User: Which surface does this minibinder cover on the Roadblock/LAMTOR2 domain-containing protein from Candidatus Lokiarchaeota archaeon?

Target, possibly one domain of the protein: MEIFNKFKNYFSTSIENLKELEKELMELQNQFKSGFIAVFGFGGRVKGLPLIYKAENKDRIKKISAKFVNTLNSVDNLLSTQSVENLNIRFTENIIHYRRVNNEIGIIALIEYGRDIDKVKDWIGDHLSNVKALFR

Starting binder, 78 residues: MEEEEELFEEDLEEDGRGILSFGAEMAEKGDLLKAVVALHNYIKEAERAGEREEAEKLSRVLEILVRAAEERLRRELQ

Folding the sequences together gives this model.
């Protein structure tokens, strides 16, 4: 019970910050017409799992995140002593933007071409330190 | 020495059951993924502190929570 109580105390401290990040992510996403932004797991026990996202996009996020994990693992192997810190993959109508948070967690966004690209990149840049603090 | 290890393992099993029950409670509130993140982070802190047995046992609990989160996500996708 001691470890459980310590975890509950840890969770009670964490939950409000995680909810605030989720709220901010949803506020950003409400500003653009389509696509999504999510915090997701690409490694360890959370591999392939979307962690913070707007619920209405869960199907697209899960599908794309799972496939992107395979792509990221392949690209990470190109320079054996280095890791991918970010990626932009430009498709015909969309960009996938990725930003590393740590060895198991990242931020992924699917963004249509237009004014929203800079908004999303700026938001990620502004929040990266907070996300790094919230995900160990 | 064995007695201490048995007591630690028993406490950890109780703590694991408590965390899983708490995870179920969080799922009812729509916060299961936040419980997953918190447990993931807690495990990383335990690893950094050198608490390897605690981290390994809690990692098995995390696997159960992750599977539950994946199952809920699958059902909701229809």
């Amino acid at each position: 019970m001691e470890i459980f109580n310590k975890f509950k105390n840890y969770f009670s401290t964490s939950i409000e910050n995680l909810k605030e990040l989720e709220k901010e992510l949803m506020e950003l996403q409400n500003q653009f017409k389509s696509g999504f932004i999510a915090v997701f797991g690409f490694g360890g026990r959370v591999k392939g799992l979307p962690l913070i996202y707007k619920a209405e996009n869960k199907d697209r996020i899960k599908k794309i995140s799972a496939k992107f994990v395979n792509t990221l693992n392949s690209v990470d192997n190109l320079l054996s002593t280095q890791s991918v810190e970010n990626l932009n993959i430009r498709f015909t109508e969309n960009i996938i933007h990725y930003r590393r948070v740590n060895n198991e967690i990242g931020i992924i966004a699917l963004i249509e071409y237009g004014r929203d690209i800079d908004k999303v990149k700026d938001w990620i840049g502004d929040h990266l330190s907070n996300v790094k603090a919230l995900f160990r | 020495m064995e007695e201490e290890e048995e007591l630690f393992e028993e406490d950890l099993e109780e703590d694991g059951r408590g965390i899983l029950s708490f995870g179920a409670e969080m799922a009812e509130k729509g916060d299961l993924l936040k419980a997953v993140v918190a447990l993931h982070n807690y495990i990383k802190e335990a690893e950094r502190a050198g608490e390897r047995e605690e981290a390994e046992k809690l990692s098995r609990v995390l696997e159960i929570l992750v599977r539950a989160a994946e199952e809920r996500l699958r059902r909701e996708l229809q």

Model: It covers a largely hydrophobic surface with charged edges. Binder helix 1 lies along the target's N-terminus and its aromatic F4, F7 and F11. Helix 2 spans target Y10, L18, L51 and the C-terminal R136, while helix 3 runs past target R45, L49 and K58. All structures and outcomes here are computed predictions, not laboratory measurements.

User: How does predicted affinity respond to Y42E in the binder?

Model: It falls sharply, so the starting design remains the baseline. Binder Y42 rests against target K6, F7 and Y10. Glutamate still reaches the two rings but loses K6, and a small charged group is probably a poor substitute for a ring among these aromatics.

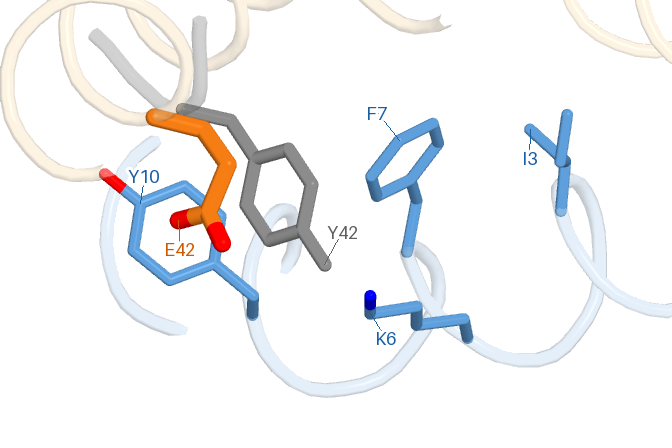
Y42E beside target I3, K6, F7 and Y10, with the old side chain gray, the new one orange and target residues blue. Throughout, dashed lines are the polar contacts of just the one model drawn; the text counts only contacts that most of the models share.

User: Is N41V together with S59E favourable for binding?

Model: No, the prediction is strongly unfavourable. Binder N41 hydrogen-bonds to the backbone of target L134 and R136, whereas valine merely touches L134. Binder E59 gains a salt bridge to target R45. The lost hydrogen bonds are a plausible cause, but this variant cannot separate the two changes.

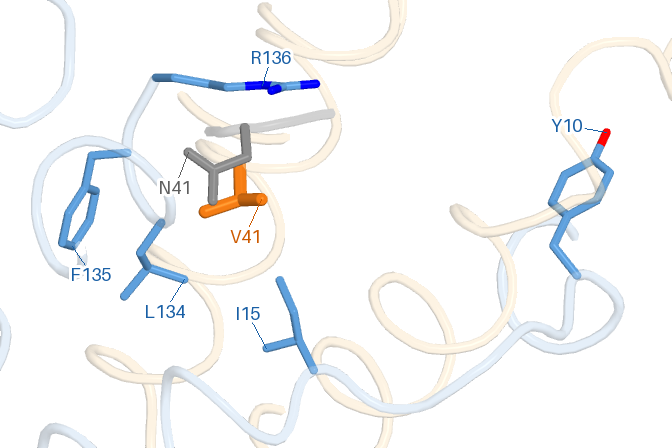
N41V with target Y10, I15, L134, F135 and R136.

User: Would L12G make the binder better?

Model: Probably not; it looks worse. Binder L12, in helix 1, only grazes target I3, and glycine has no lasting contact. The contacts explain little here, though glycine's flexibility may destabilise the helix.

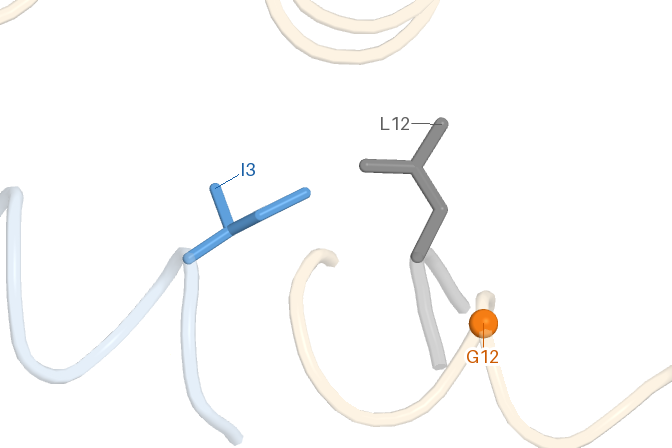
L12G near target I3.

User: What does Y42F do to predicted affinity?

Model: It rises, and this variant becomes the baseline. Phenylalanine meets the same target residues as tyrosine: K6, F7 and Y10. Only the hydroxyl is gone, which suggests that the site suits a ring without a polar group that is costly to shield from water.

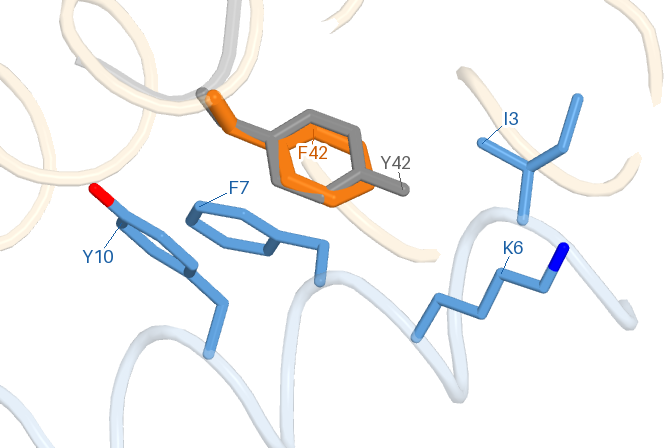
Y42F with target I3, K6, F7 and Y10.

User: With F42 in place, is S59Q a favourable change?

Model: No, it is predicted to be unfavourable. Binder S59, in helix 3, lies against target R45. Glutamine keeps that contact and adds a hydrogen bond, so the contacts do not explain the decline. Holding a longer, flexible side chain still may cost more than the bond returns.

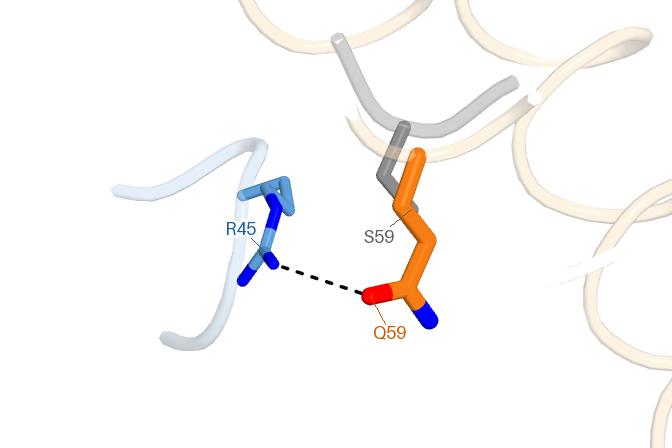
S59Q beside target R45.

User: Would A38S with F42Y improve the binder?

Model: Probably not; the pair looks worse. Binder A38 sits against target F7 and F11, and serine adds contact with target Y10 and a hydrogen bond to S14. Position 42 keeps its partners. Since tyrosine there already compares poorly with phenylalanine, the reversal could account for the loss, leaving serine's own effect uncertain.

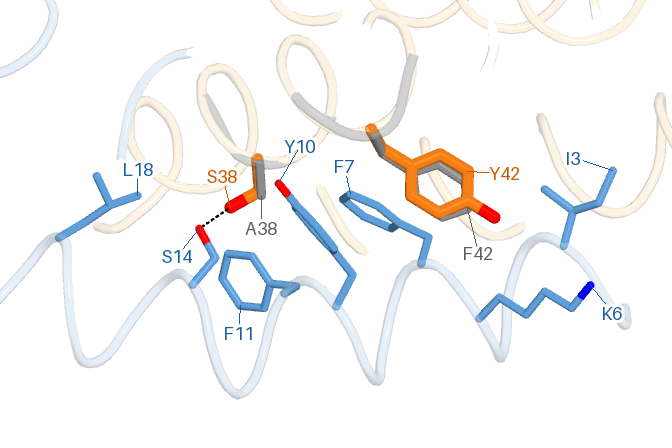
A38S and F42Y among target K6, F7, Y10, F11 and S14.

User: Describe the effect of A38M plus L62Y on predicted affinity.

Model: It falls steeply. Binder M38 extends beyond target F7 and F11 to Y10, S14 and L18. Binder Y62 stays against target R45 and adds a bond to its backbone, but binder S59 and E63 no longer nestle against that arginine. Either larger side chain may disturb a close fit, despite the added contacts.

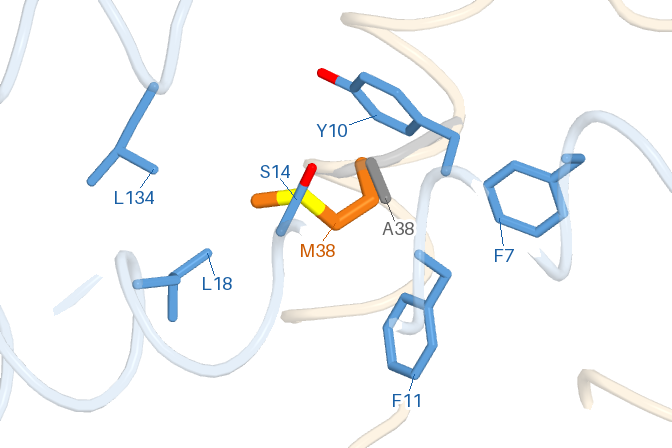
A38M with target F7, Y10, F11, S14, L18 and L134.

User: Does M26A favour binding?

Model: No, it is predicted to be very unfavourable. Binder M26, in helix 1, covers target F11, which alanine scarcely reaches. Binder A35 comes into contact with that ring, but apparently cannot replace methionine's long nonpolar side chain.

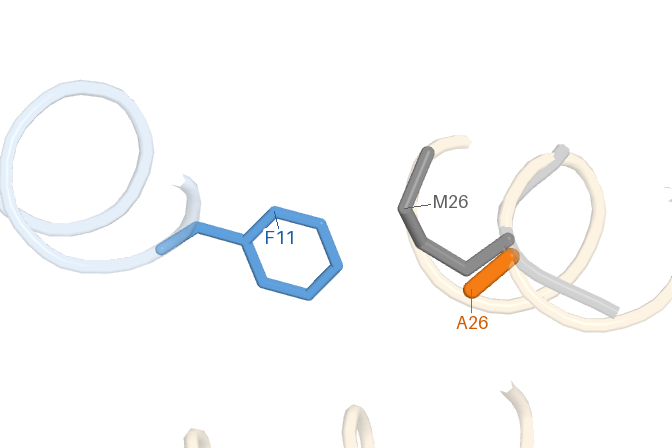
M26A beside target F11.

User: Would I19V give a better binder?

Model: Probably not; the variant looks worse. Binder I19 bridges target F4 and F7, while valine, one carbon smaller, reaches only F4. Nearby, binder D15 loses hydrogen bonds to the backbone of target E2 and F4, so isoleucine may also help seat helix 1.

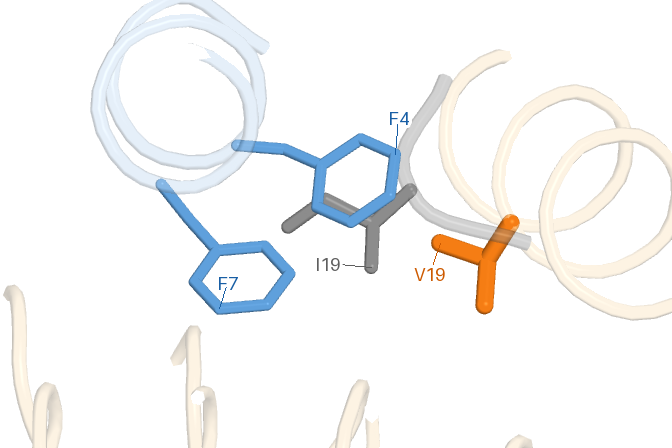
I19V with target F4 and F7.

User: Where does predicted affinity go with D15Y?

Model: Far down. Binder D15 hydrogen-bonds to the backbone of target M1 through F4. Tyrosine leans on I3 and F4 but makes none of those bonds. Aspartate probably caps the start of the target's first helix, where exposed backbone NH groups suit a compact, negatively charged acceptor.

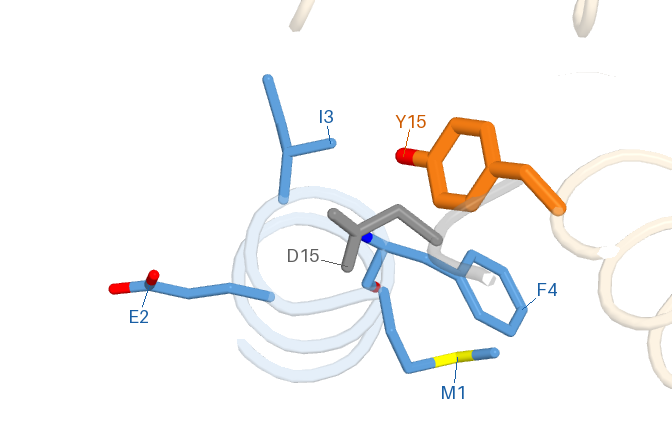
D15Y with target M1, E2, I3 and F4.

User: Is E14F favourable?

Model: No, the prediction is much worse. Binder E14 touches target M1, whereas phenylalanine finds no stable partner. Its neighbour D15 also loses bonds to the backbone of target E2 and F4, suggesting that the change unsettles the hold on the N-terminus.

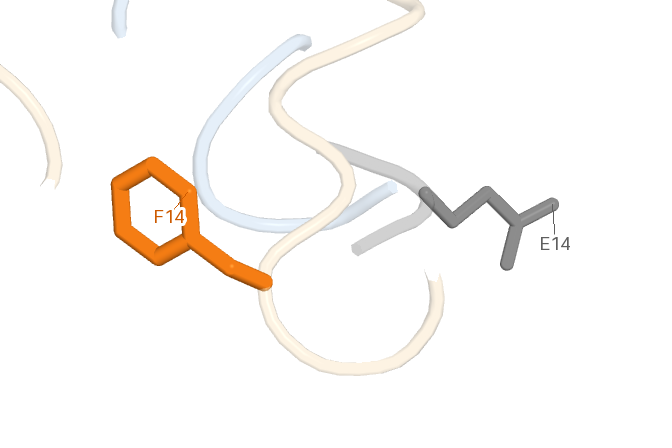
E14F with the old binder laid onto the new pose and no target residue close enough to draw.

User: Would the binder benefit from N41Y?

Model: Probably not; it looks far worse. Binder N41 touches target Y10 and bonds to the backbone of L134 and R136. Tyrosine bonds to the backbone of target F135 instead, and lies against F135 and R136. A short amide, able to both donate and accept hydrogen bonds, seems to fit this chain end better than a bulky ring.

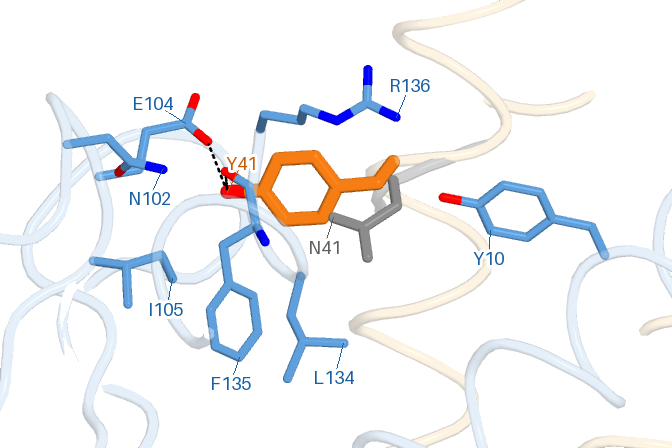
N41Y among target Y10, E104, I105, L134, F135 and R136.

User: How does L33H affect predicted affinity?

Model: It falls. Binder L33, early in helix 2, contacts target L49 and Y53, and histidine keeps only Y53. The salt bridge from binder D31 to target K19 also disappears. A flat, polar ring probably fills this greasy patch less well than leucine.

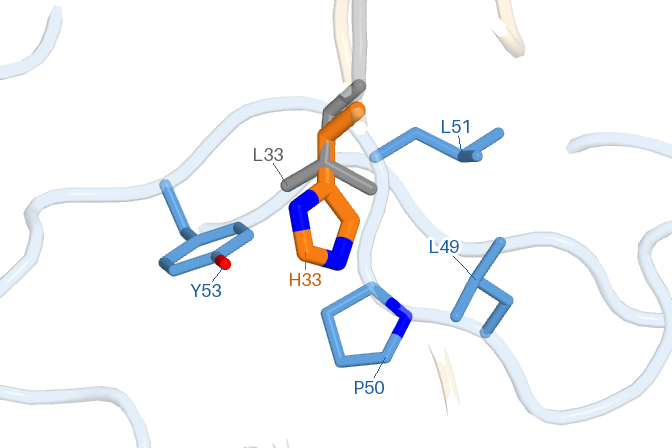
L33H with target L49, P50, L51 and Y53.

User: Is H40R with L62V a favourable combination?

Model: No, it is predicted to be highly unfavourable. In the baseline, binder H40 touches target I105 and R136 and bonds to the R136 backbone, while binder L62 rests on target R45. The variant cannot be placed reliably on the target, so its contacts are unknown and neither change can be singled out.

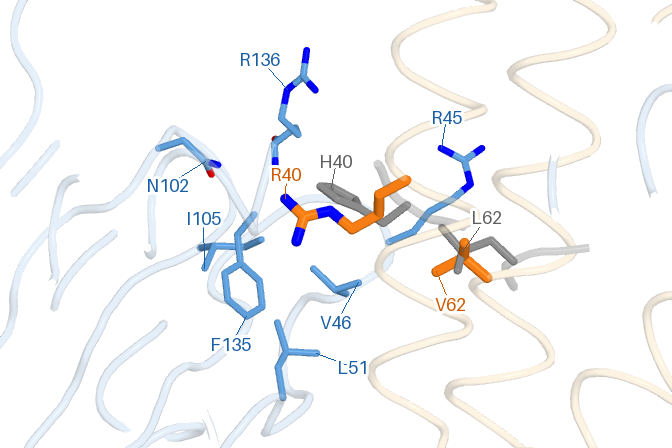
H40R and L62V laid onto the earlier design's pose, near target R45, V46, I105, F135 and R136.

User: Would V37I and L73M together make the binder better?

Model: Probably, yes; predicted binding improves, and both join F42 in the baseline. Binder I37 keeps valine's contacts with target L18, L51 and F135 and adds I52. In helix 3, binder L73 touches target P50 and K58; methionine keeps P50 and trades K58 for L49, Y53 and K62. Both plausibly cover the hydrophobic surface more fully, but neither is tested alone.

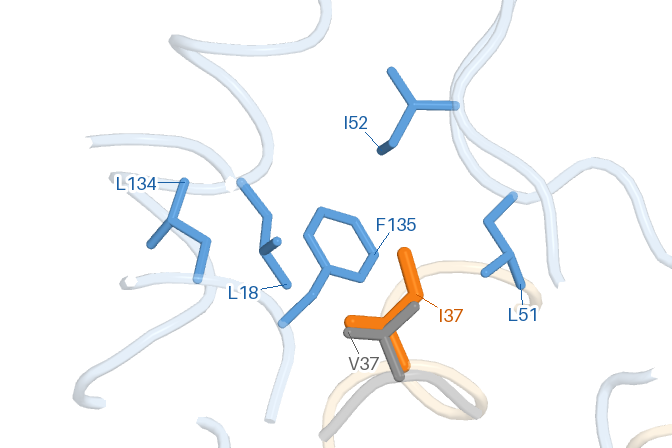
V37I among target L18, L51, I52, L134 and F135.

User: On that baseline, what happens to predicted affinity with M26N and N41M?

Model: It drops a long way, and no dependable bound arrangement emerges. The changes remove both the methionine covering target F11 and the amide bonded to the backbone of target L134 and R136. Either loss could matter, judging by the other variants at these positions.

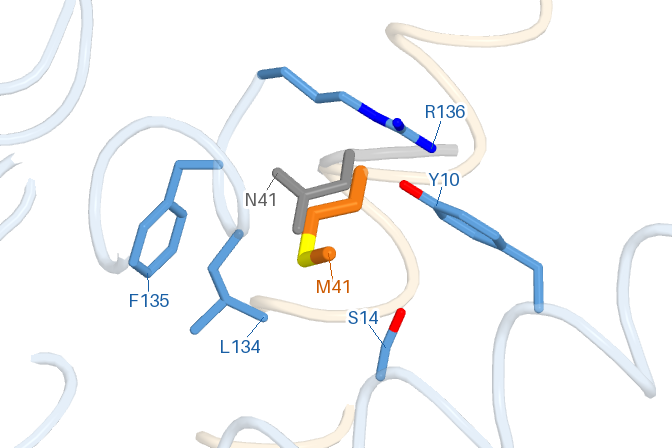
N41M with target Y10, S14, L134, F135 and R136.

User: Is K34F a favourable change?

Model: It is predicted to be about neutral, so the baseline keeps lysine. Binder K34 lies along target I15, L18 and K19 and forms a salt bridge with E22. Phenylalanine touches L18, K19 and E22, and its nonpolar surface may make up for the lost charge pair.

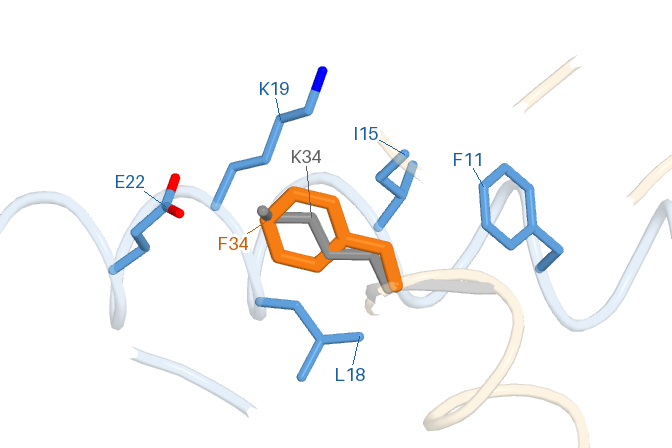
K34F with target F11, I15, L18, K19 and E22.

User: Which design is best overall?

Model: The one carrying Y42F, V37I and L73M. It is predicted to bind far better than the start, and its interface is modelled with confidence.

Final binder: MEEEEELFEEDLEEDGRGILSFGAEMAEKGDLLKAVIALHNFIKEAERAGEREEAEKLSRVLEILVRAAEERMRRELQ

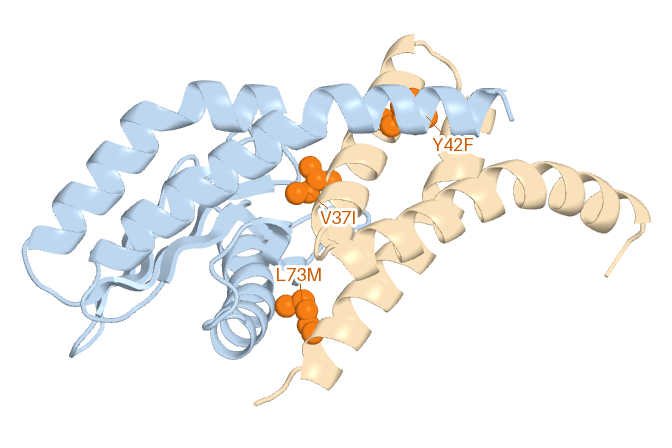
The final complex, with the target pale blue, the binder pale orange and the side chains from V37I, Y42F and L73M as orange spheres.

User: What does this target want from a binder?

Model: The predictions favour closely fitted nonpolar side chains through the middle. Binder I19, M26 and F42 cover the target's aromatic stretch from F4 to F11, alongside binder F22, which no variant tests. Binder L33, I37 and M73 cover target L49 to Y53, with the last two supported only as a pair.

At the target's chain ends, they favour short polar groups that bond to backbone: binder D15 at the N-terminus, with E14 kept beside it, and binder N41 at the C-terminus. Binder position 34 tolerates either lysine or phenylalanine.

They argue against aromatic rings at binder positions 14, 15 and 41, shorter side chains at 19 and 26, added polarity at 33 and 42, and glycine at 12. Bulk at 38 or 62 is suspect, though only from a combined change. An extra hydrogen bond is not enough to justify a change, since S59Q gains one and still lowers predicted affinity.